Designing an antibody Fv against a DUF3039 protein

The target was a DUF3039 domain-containing protein from Amycolatopsis.

Target sequence: MVVLASTYDPPEWRTADGELHLVVERQIWGDEIAVRTVEPCDRMIRVSGADMRRPDAPPCHFCARAAREHYPTVAIASSSGSDRG

Starting Fv, with its heavy (H:) and light (L:) chains each numbered sequentially: VH: DVQLQESGPSLVKPSQTLSLTCSVTGDSITSDYWSWIRKFPGNRLEYMGYVDTSGRPYYNPSLKSRISITRDTSKNQYYLDLNSVTTEDTATYYCANYTLNYWGQGTLVTVSA VL: DIVLTQSPATLSVTPGNSVSLSCRASQSVDKILHWYQQKSHESPRLLIKFADELVSGIPSRFSGSGSGTDFTLSINSVETEDFGMYFCQQFYKRNLTFGGGTKLEIK

Predicted starting complex, target first:
Amino acid sequence: MVVLASTYDPPEWRTADGELHLVVERQIWGDEIAVRTVEPCDRMIRVSGADMRRPDAPPCHFCARAAREHYPTVAIASSSGSDRG
Amino acid sequence: DVQLQESGPSLVKPSQTLSLTCSVTGDSITSDYWSWIRKFPGNRLEYMGYVDTSGRPYYNPSLKSRISITRDTSKNQYYLDLNSVTTEDTATYYCANYTLNYWGQGTLVTVSA
Amino acid sequence: DIVLTQSPATLSVTPGNSVSLSCRASQSVDKILHWYQQKSHESPRLLIKFADELVSGIPSRFSGSGSGTDFTLSINSVETEDFGMYFCQQFYKRNLTFGGGTKLEIK
Repeated sequence: MVVLASTYDPPEWRTADGELHLVVERQIWGDEIAVRTVEPCDRMIRVSGADMRRPDAPPCHFCARAAREHYPTVAIASSSGSDRG
Repeated sequence: DVQLQESGPSLVKPSQTLSLTCSVTGDSITSDYWSWIRKFPGNRLEYMGYVDTSGRPYYNPSLKSRISITRDTSKNQYYLDLNSVTTEDTATYYCANYTLNYWGQGTLVTVSA
Repeated sequence: DIVLTQSPATLSVTPGNSVSLSCRASQSVDKILHWYQQKSHESPRLLIKFADELVSGIPSRFSGSGSGTDFTLSINSVETEDFGMYFCQQFYKRNLTFGGGTKLEIK
């Protein structure tokens, strides 16, 4: 089984568990993908096929706040929208 | 396949720095994150921290003031330094990749006067 | 920290019988829980990933179940090479933690 981890620097927006999250890492476990979100969201989330088909999911509140406070180049506007990375 | 091998002293005196090397073969250390784990007498495992693909570390908060994890990409090695050791730091030390599916054989380090 | 509590601490079994090992998390880890085996004088070996997914090369007598806080590792028809320590491990939070282990020994 091939297992790899890689860093997103700067963090990137990815849909996981039905929401856009700002992710700092991606893990590949054979044919499965999991992502780790930025602080303070800080969790590992498995990425489903449905997530991959929803690039415009609503943003996670914790991730949107983290982007505004710590990653201004990837921040999402407060009224709506998503960042395409 | 990826292989990991720990090396370093087996005996360290209290208050000194425990320094270990992990040599990685079969892949570049820039292709994954790399971890240190230790097993105490009594079989309790403790995750110590990692270094990421860019060389940035993460440390278990319980060790944060005493631990350093670094790497040398030209030697394909990464390192553990644990400062101010006590007898409670006696353990078998393992290097492993981030997701803990490749492990070294482990090296017993005894902290004793 | 997420505390993982494994029970029982020791489990004695006659080869050929089946056993179940418990891991309980102090808060939800979703399915981000992995099981390791460590035999005497060996390094840990990954058995089950994501609570219930058997790792390639691991015998099919091993299986896992659970989500959230309650997890089980099952061994159907224990063989003599299965004796040793079993650890659960969560990676849901960045500060990963291990359970205290269950020792599987011959009855």

All structures and binding effects described here were predicted by computer, not measured in a laboratory.

The first mutant combined L:I32Q and L:F91Y. In the starting design, the initial parent, L:Ile32 rested on target Met44, while L:Phe91 lay against target Arg36 and hydrogen-bonded to it through the backbone. Relative to the parent, the pair made the predicted interaction far weaker and was discarded. No reliable binding pose emerged, so neither change could be singled out.

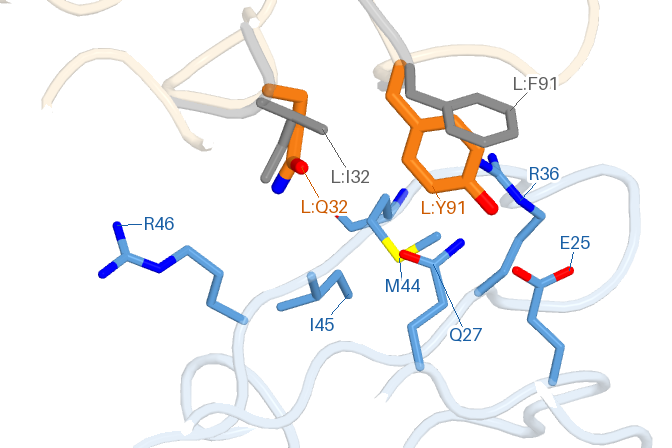
L:F91Y and L:I32Q overlaid on the parent's pose, with old side chains in gray, new ones in orange and target residues, including Arg36 and Met44, in blue. Dashes in these pictures mark polar contacts in a single prediction; the text counts only contacts that most of the models share.

The next mutant carried H:T53V, H:N101D and L:K93S. H:Thr53 had hydrogen-bonded to target Thr7, H:Asn101 had touched target Val3, and L:Lys93 had lain against target Asp42 and bonded to its backbone. This binder was predicted to engage the target far less tightly than the parent and was dropped. Its pose was uncertain, but valine lacks threonine's hydroxyl and serine lacks lysine's reach, so lost hydrogen bonds may have contributed.

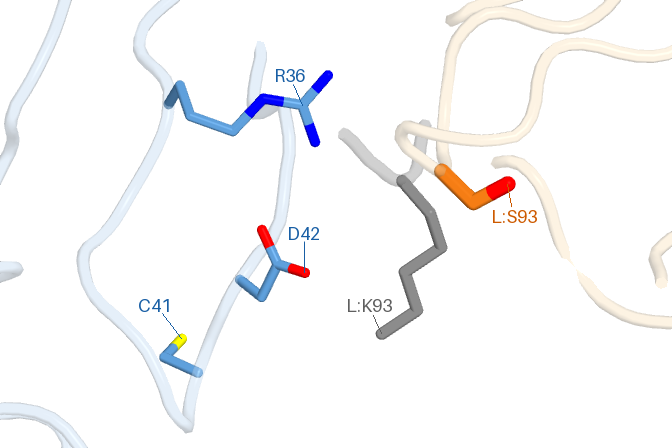
L:K93S beside target Arg36, Cys41 and Asp42.

H:T99S and L:I32P replaced a threonine that touched target Val3, Gln27 and Trp29 and the isoleucine on target Met44. The pair seemed to leave predicted affinity far lower and was not kept. The binder could not be placed with confidence. Both changes trimmed nonpolar side chains, and proline may also have distorted its loop.

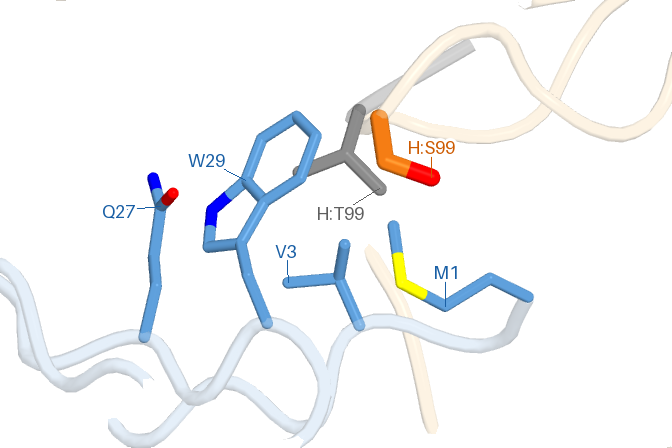
H:T99S among target Val3, Gln27 and Trp29.

L:I32F altered the Met44 contact again, together with L:F50Y, where the phenylalanine had met target Trp29, Glu32 and Arg46. The modelled interaction was neither clearly stronger nor weaker, and the parent was retained. L:Phe32 reached target Trp29, Ala34, Met44 and Arg46, while L:Tyr50 kept Trp29 and hydrogen-bonded to target Gln27. The pose shifted, however, and H:Tyr33 lost its packing against target Ala5 and Glu25, so gains and losses may have cancelled.

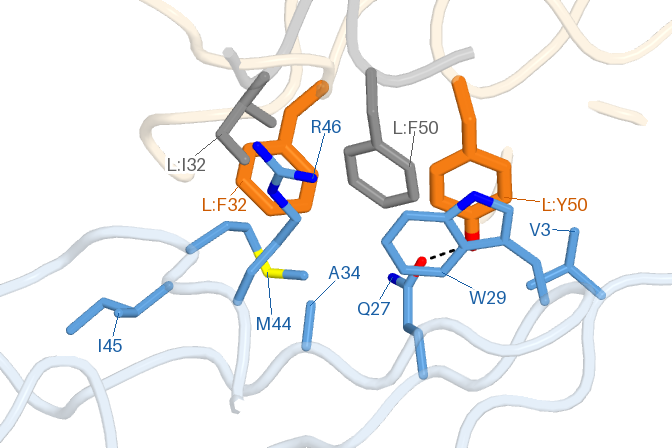
L:I32F and L:F50Y with target Gln27, Trp29, Met44 and Arg46.

L:F91P, made alone, replaced the aromatic ring lying against target Arg36. The binder bearing it was predicted to engage the target more tightly and became the new parent. Proline gave up the packing but kept the backbone hydrogen bond to Arg36, and L:Asp30 gained a salt bridge with target Arg43. Because proline restricts backbone rotation, it may have held the loop in a shape suited to binding.

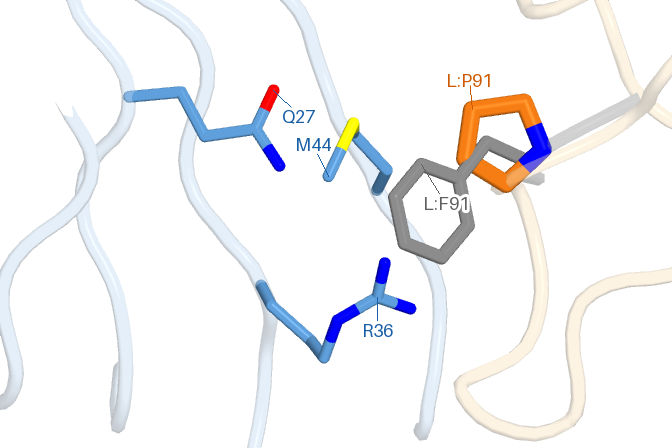
L:F91P near target Gln27, Arg36 and Met44.

H:T99L and L:K93R changed the threonine on target Val3, Gln27 and Trp29 and the lysine on target Asp42. Computed affinity came out higher, and both changes were carried forward. H:Leu99 kept the old contacts and added target Leu4, which H:Asp32 now touched too. L:Arg93 hydrogen-bonded to the backbone of target Cys41 as well as Asp42. Fuller coverage of a nonpolar patch, arginine's extra hydrogen-bond donors, or both could explain the gain.

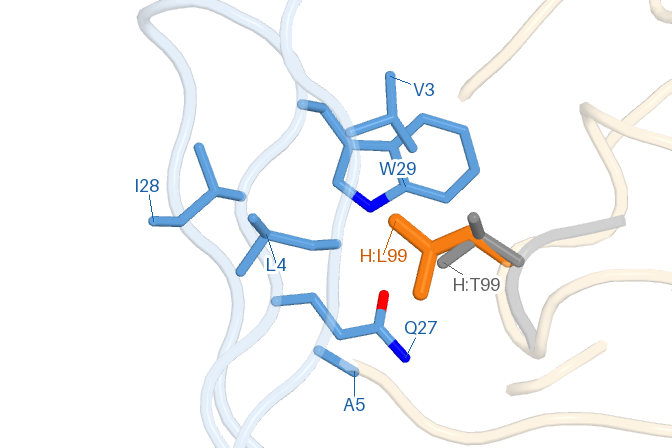
H:T99L among target Val3, Leu4, Gln27 and Trp29.

H:T53I was paired with L:L96E. The threonine had hydrogen-bonded to target Thr7, whereas the leucine only grazed target Arg36. Relative to the parent, these changes made the predicted interaction far weaker and were set aside. There was no dependable pose to inspect, although isoleucine, like valine before it, could not have supplied a side-chain hydrogen bond to Thr7.

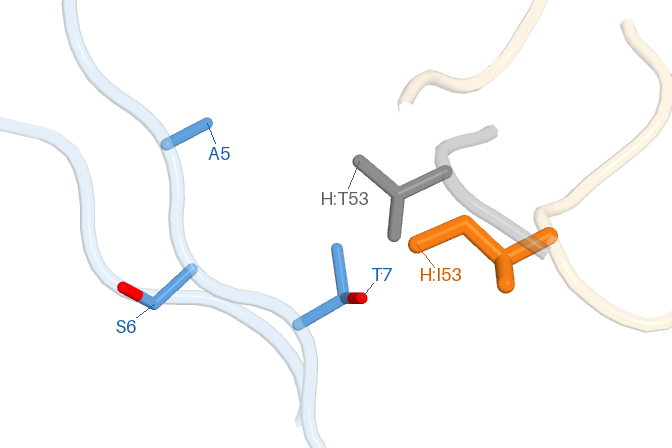
H:T53I beside target Ala5, Ser6 and Thr7.

Another mutant joined H:S31Y, H:R56I and L:I32T. H:Ser31 had brushed target Leu4 and Ala5, H:Arg56 had formed a salt bridge with target Asp9, and L:Ile32 had covered target Met44. This binder was expected to hold the target far less tightly than the parent and was rejected. Its placement was unresolved. Removing the charge opposite Asp9 and putting a polar group beside Met44 were both plausible costs.

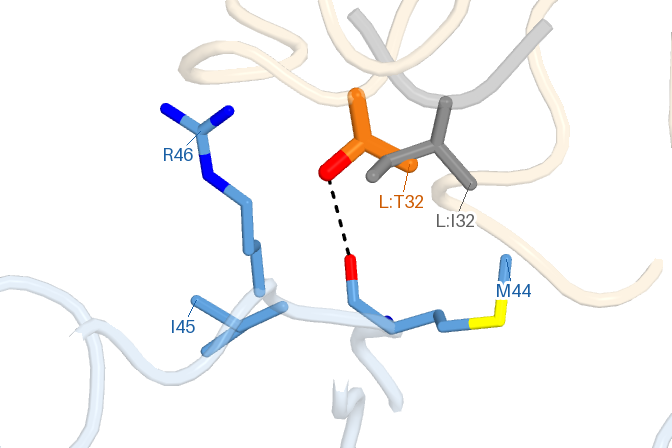
L:I32T near target Met44, Ile45 and Arg46.

L:Y92F removed the hydroxyl from a tyrosine whose ring lay on target Arg43 and whose backbone hydrogen-bonded to target Arg36 and Met44. It appeared to leave predicted affinity about where it was, so the parent kept its tyrosine. Phenylalanine preserved all these contacts, suggesting that the hydroxyl contributed little.

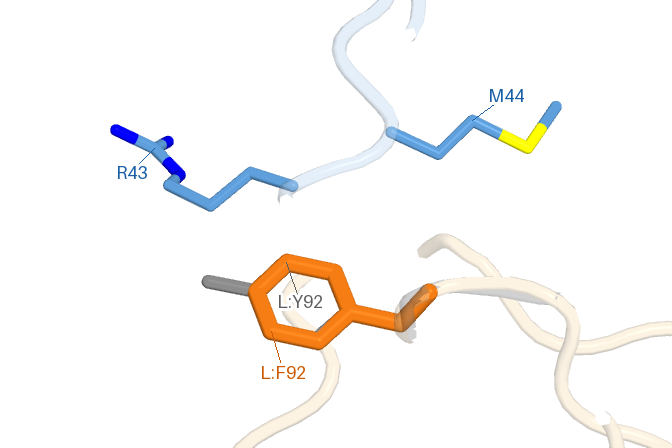
L:Y92F with target Arg43 and Met44.

H:Y98D and H:L99D changed neighbors in the third heavy-chain loop. H:Tyr98 had touched target Ala5 and Glu25 and hydrogen-bonded to Glu25 and Arg36, while H:Leu99 had covered target Val3, Leu4, Gln27 and Trp29. The computed interaction was far weaker than the parent's, and the mutant was abandoned. No trustworthy pose was found, but negative charges would probably fit poorly beside acidic Glu25 and a largely nonpolar patch.

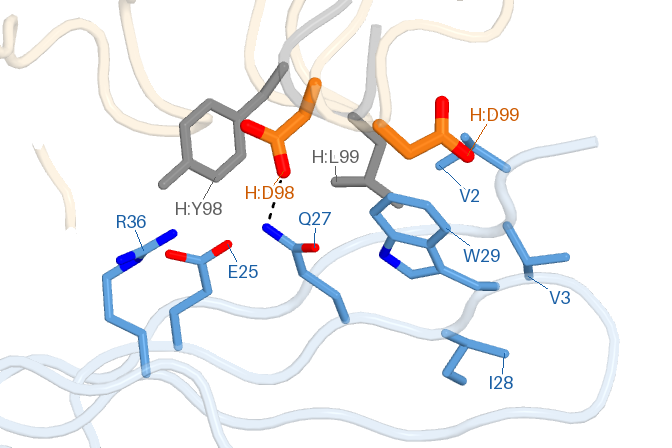
H:Y98D and H:L99D with target Val3, Glu25, Trp29 and Arg36.

H:D32S, L:Y92L and L:R93G came next. H:Asp32 had touched target Leu4 and bonded to the backbone of Ala5, L:Tyr92 had engaged target Arg36, Arg43 and Met44, and L:Arg93 had bonded to the target backbone at Cys41 and Asp42. The binder was predicted to engage far less tightly, so the parent stood. With the pose in doubt, the cause was unclear, though glycine removed arginine's donors and may have loosened the loop.

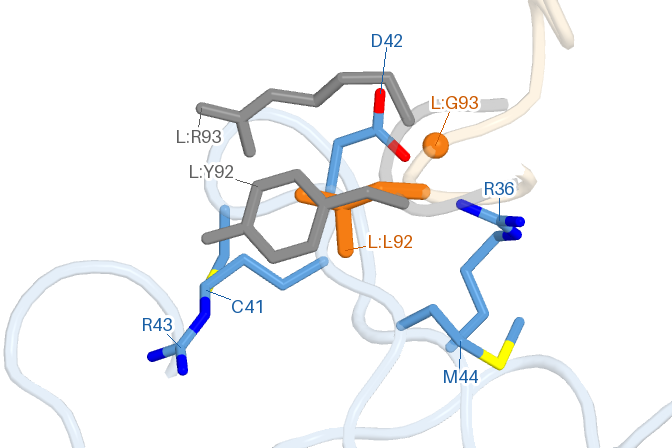
L:Y92L and L:R93G overlaid on the parent's pose, with target Arg36 and Cys41 through Met44.

H:Y98G, on its own, deleted the side chain that contacted target Ala5, Glu25 and Arg36. Modelled affinity seemed to stay about the same, and the change was not adopted. Glycine made no lasting contact, and H:Asp32 lost its hold on target Leu4 and Ala5. However, H:Tyr33 now hydrogen-bonded to Glu25 and H:Asp52 met target Thr7, so neighbors may have compensated. A residue with many contacts can still be replaceable.

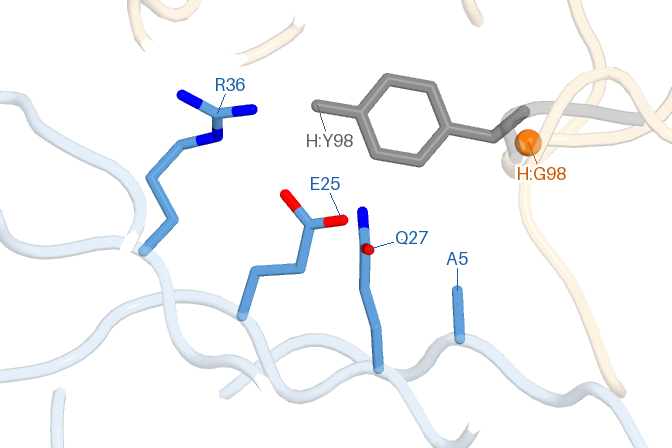
H:Y98G near target Ala5, Glu25, Gln27 and Arg36.

H:Y33F, H:T53D and L:V55L were made together. H:Tyr33 had lain across target Ala5, Ser6 and Glu25 and, like H:Thr53, hydrogen-bonded to target Thr7. L:Val55 had no stable contact in this parent. The changes made the predicted interaction stronger, and the mutant became the parent. H:Phe33 kept its packing and now rested on Thr7 too. H:Asp53 touched Ser6 and bonded to both the side chain and backbone of Thr7, while H:Tyr102 reached target Val3. Since L:Leu55 remained unengaged, a better fit around Thr7 was the likeliest explanation, although no change was tested alone.

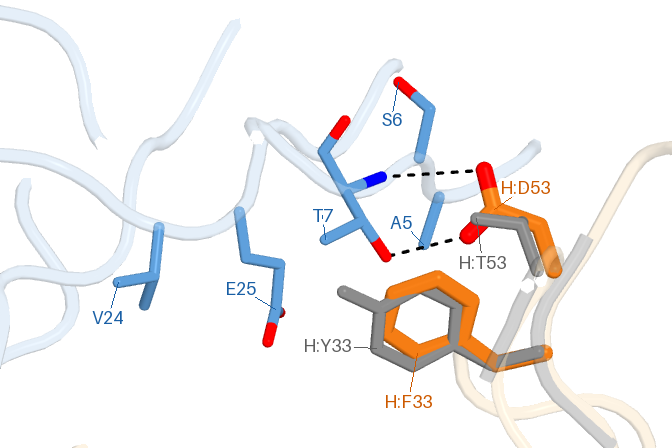
H:Y33F and H:T53D with target Ala5, Ser6, Thr7 and Glu25.

The following mutant combined H:D32N, H:L100G and L:K31D. H:Asp32 had contacted target Leu4 and Ala5, H:Leu100 had no persistent target partner, and L:Lys31 had skimmed target Arg46. This binder was predicted to engage about as tightly as the parent, which was kept. H:Asn32 added a hydrogen bond to the backbone of target Val3, and L:Asp31 formed a salt bridge with Arg46. These gains were perhaps offset as H:Tyr102 left Val3 and L:Phe50 left target Glu32.

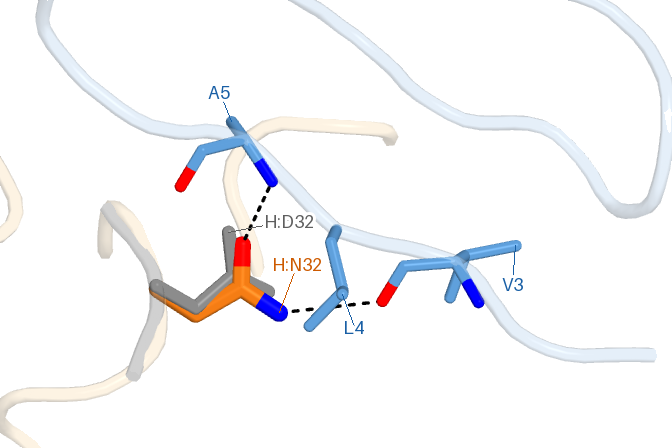
H:D32N beside target Val3, Leu4 and Ala5.

L:K31D was then tried with H:D52S, at positions in only glancing contact with target Arg46 and Thr7, respectively. The pair appeared to leave computed affinity where it was and was not retained. H:Ser52 still only brushed Thr7, and the salt bridge to Arg46 formed again. That bridge seemed to bring little, possibly because pairing charges costs them favorable contact with water.

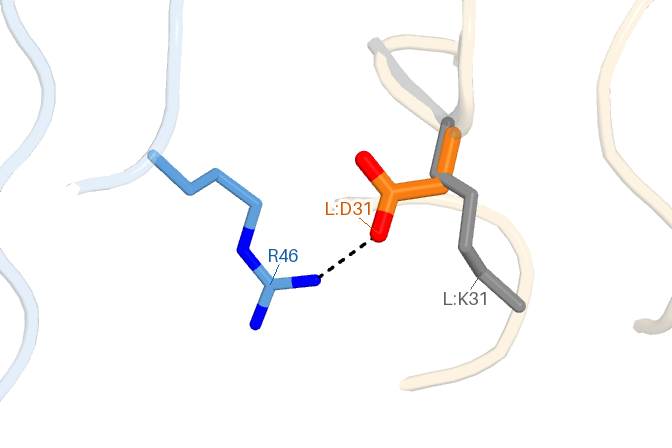
L:K31D with target Arg46.

H:D52F, H:N97F and H:L99D replaced an aspartate grazing target Thr7, an asparagine grazing target Val3, and the leucine on target Val3, Leu4, Gln27 and Trp29. Relative to the parent, they made the modelled interaction weaker and were discarded. H:Phe52 settled against Thr7, but H:Phe97 found no steady partner and H:Asp99 lost Leu4 and Gln27. H:Asp32 also let go of target Leu4 and Ala5. Charge on the nonpolar patch was again a likely, though unisolated, cause.

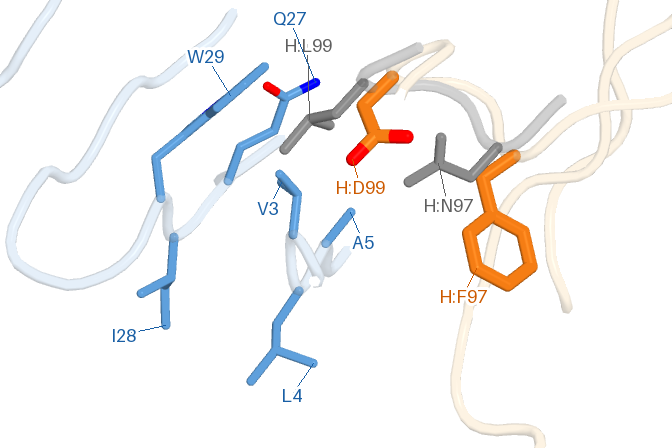
H:L99D and H:N97F with target Val3, Leu4, Gln27 and Trp29.

H:D52S and L:L96E returned alongside H:N101V. The first two positions had lightly touched target Thr7 and Arg36, and H:Asn101 had rested on target Val3. The binder was expected to engage about as tightly as the parent and did not replace it. H:Val101 kept the Val3 contact, H:Ser52 stayed marginal, and L:Glu96 made no lasting contact. Tolerance of this glutamate hinted that H:T53I had been the costlier change in their earlier pairing, though the backgrounds differed.

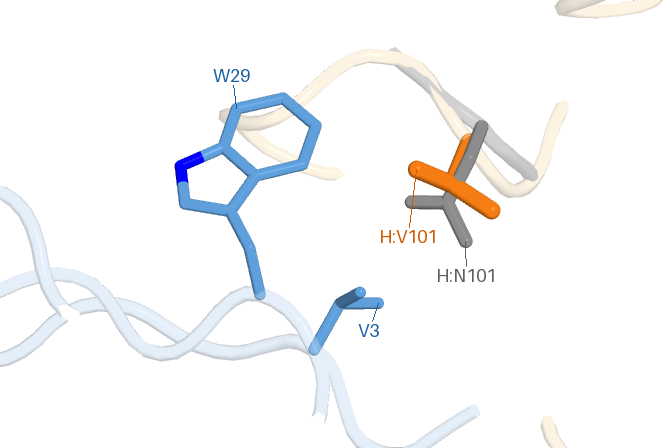
H:N101V near target Val3 and Trp29.

H:Y50L, H:R56K and H:Y98L formed another mutant. H:Tyr50 had brushed target Glu25, H:Arg56 had paired with target Asp9, and H:Tyr98 had lain on target Ala5 and Glu25, hydrogen-bonding to the latter. Predicted affinity came out far lower, and the parent stood. H:Leu50 and H:Lys56 made no stable contacts, H:Leu98 scarcely reached the target, and H:Asp32 and H:Leu99 both lost target Leu4. Since glycine had been tolerated in place of H:Tyr98, losing that ring was an insufficient explanation. The broken salt bridge or a poor fit of either leucine may have mattered.

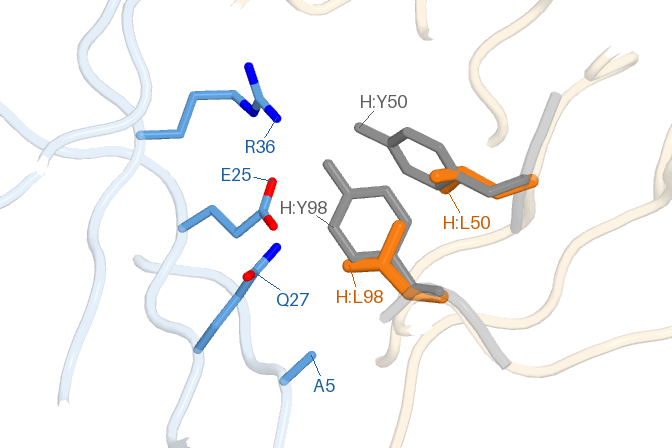
H:Y98L and H:Y50L with target Ala5, Glu25, Gln27 and Arg36.

The best design overall carried H:Y33F, H:T53D, H:T99L, L:V55L, L:F91P and L:K93R, and was predicted to bind far better than the starting Fv.

Final sequence: VH: DVQLQESGPSLVKPSQTLSLTCSVTGDSITSDFWSWIRKFPGNRLEYMGYVDDSGRPYYNPSLKSRISITRDTSKNQYYLDLNSVTTEDTATYYCANYLLNYWGQGTLVTVSA VL: DIVLTQSPATLSVTPGNSVSLSCRASQSVDKILHWYQQKSHESPRLLIKFADELLSGIPSRFSGSGSGTDFTLSINSVETEDFGMYFCQQPYRRNLTFGGGTKLEIK

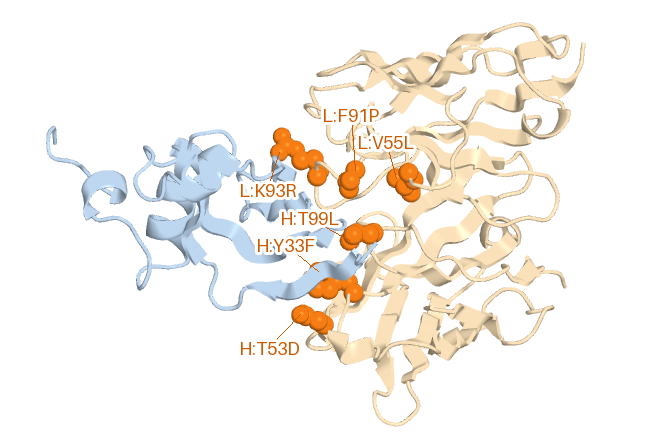
The final complex, with the target in pale blue, the binder in pale orange and side chains that differ from the start as orange spheres.

On the heavy chain, the predictions favored nonpolar packing combined with hydrogen bonds along the target's N-terminal strand. This meant a leucine at H:99 over target Val3, Leu4 and Trp29, an aromatic ring at H:33 across target Ala5 to Thr7, a hydrogen-bonding aspartate at H:53 beside Thr7, and an arginine at H:56 to reach target Asp9.

On the light chain, they favored a loop that bonded to target Arg36 and to the backbone of Cys41, Asp42 and Met44, with proline at L:91, an aromatic residue at L:92 and a long hydrogen-bond donor such as arginine at L:93. A sizable hydrophobic side chain at L:32 suited target Met44, while L:His34, L:Lys49 and L:Phe50 surrounded target Trp29. Only the proline's benefit was shown in isolation.

The predictions disfavored mutants with serine or aspartate at H:99, valine or isoleucine at H:53, a replacement for H:Arg56, a polar residue or proline at L:32, or a short residue at L:93. Each of these came with other changes, so they are best treated as risks to avoid rather than proven causes.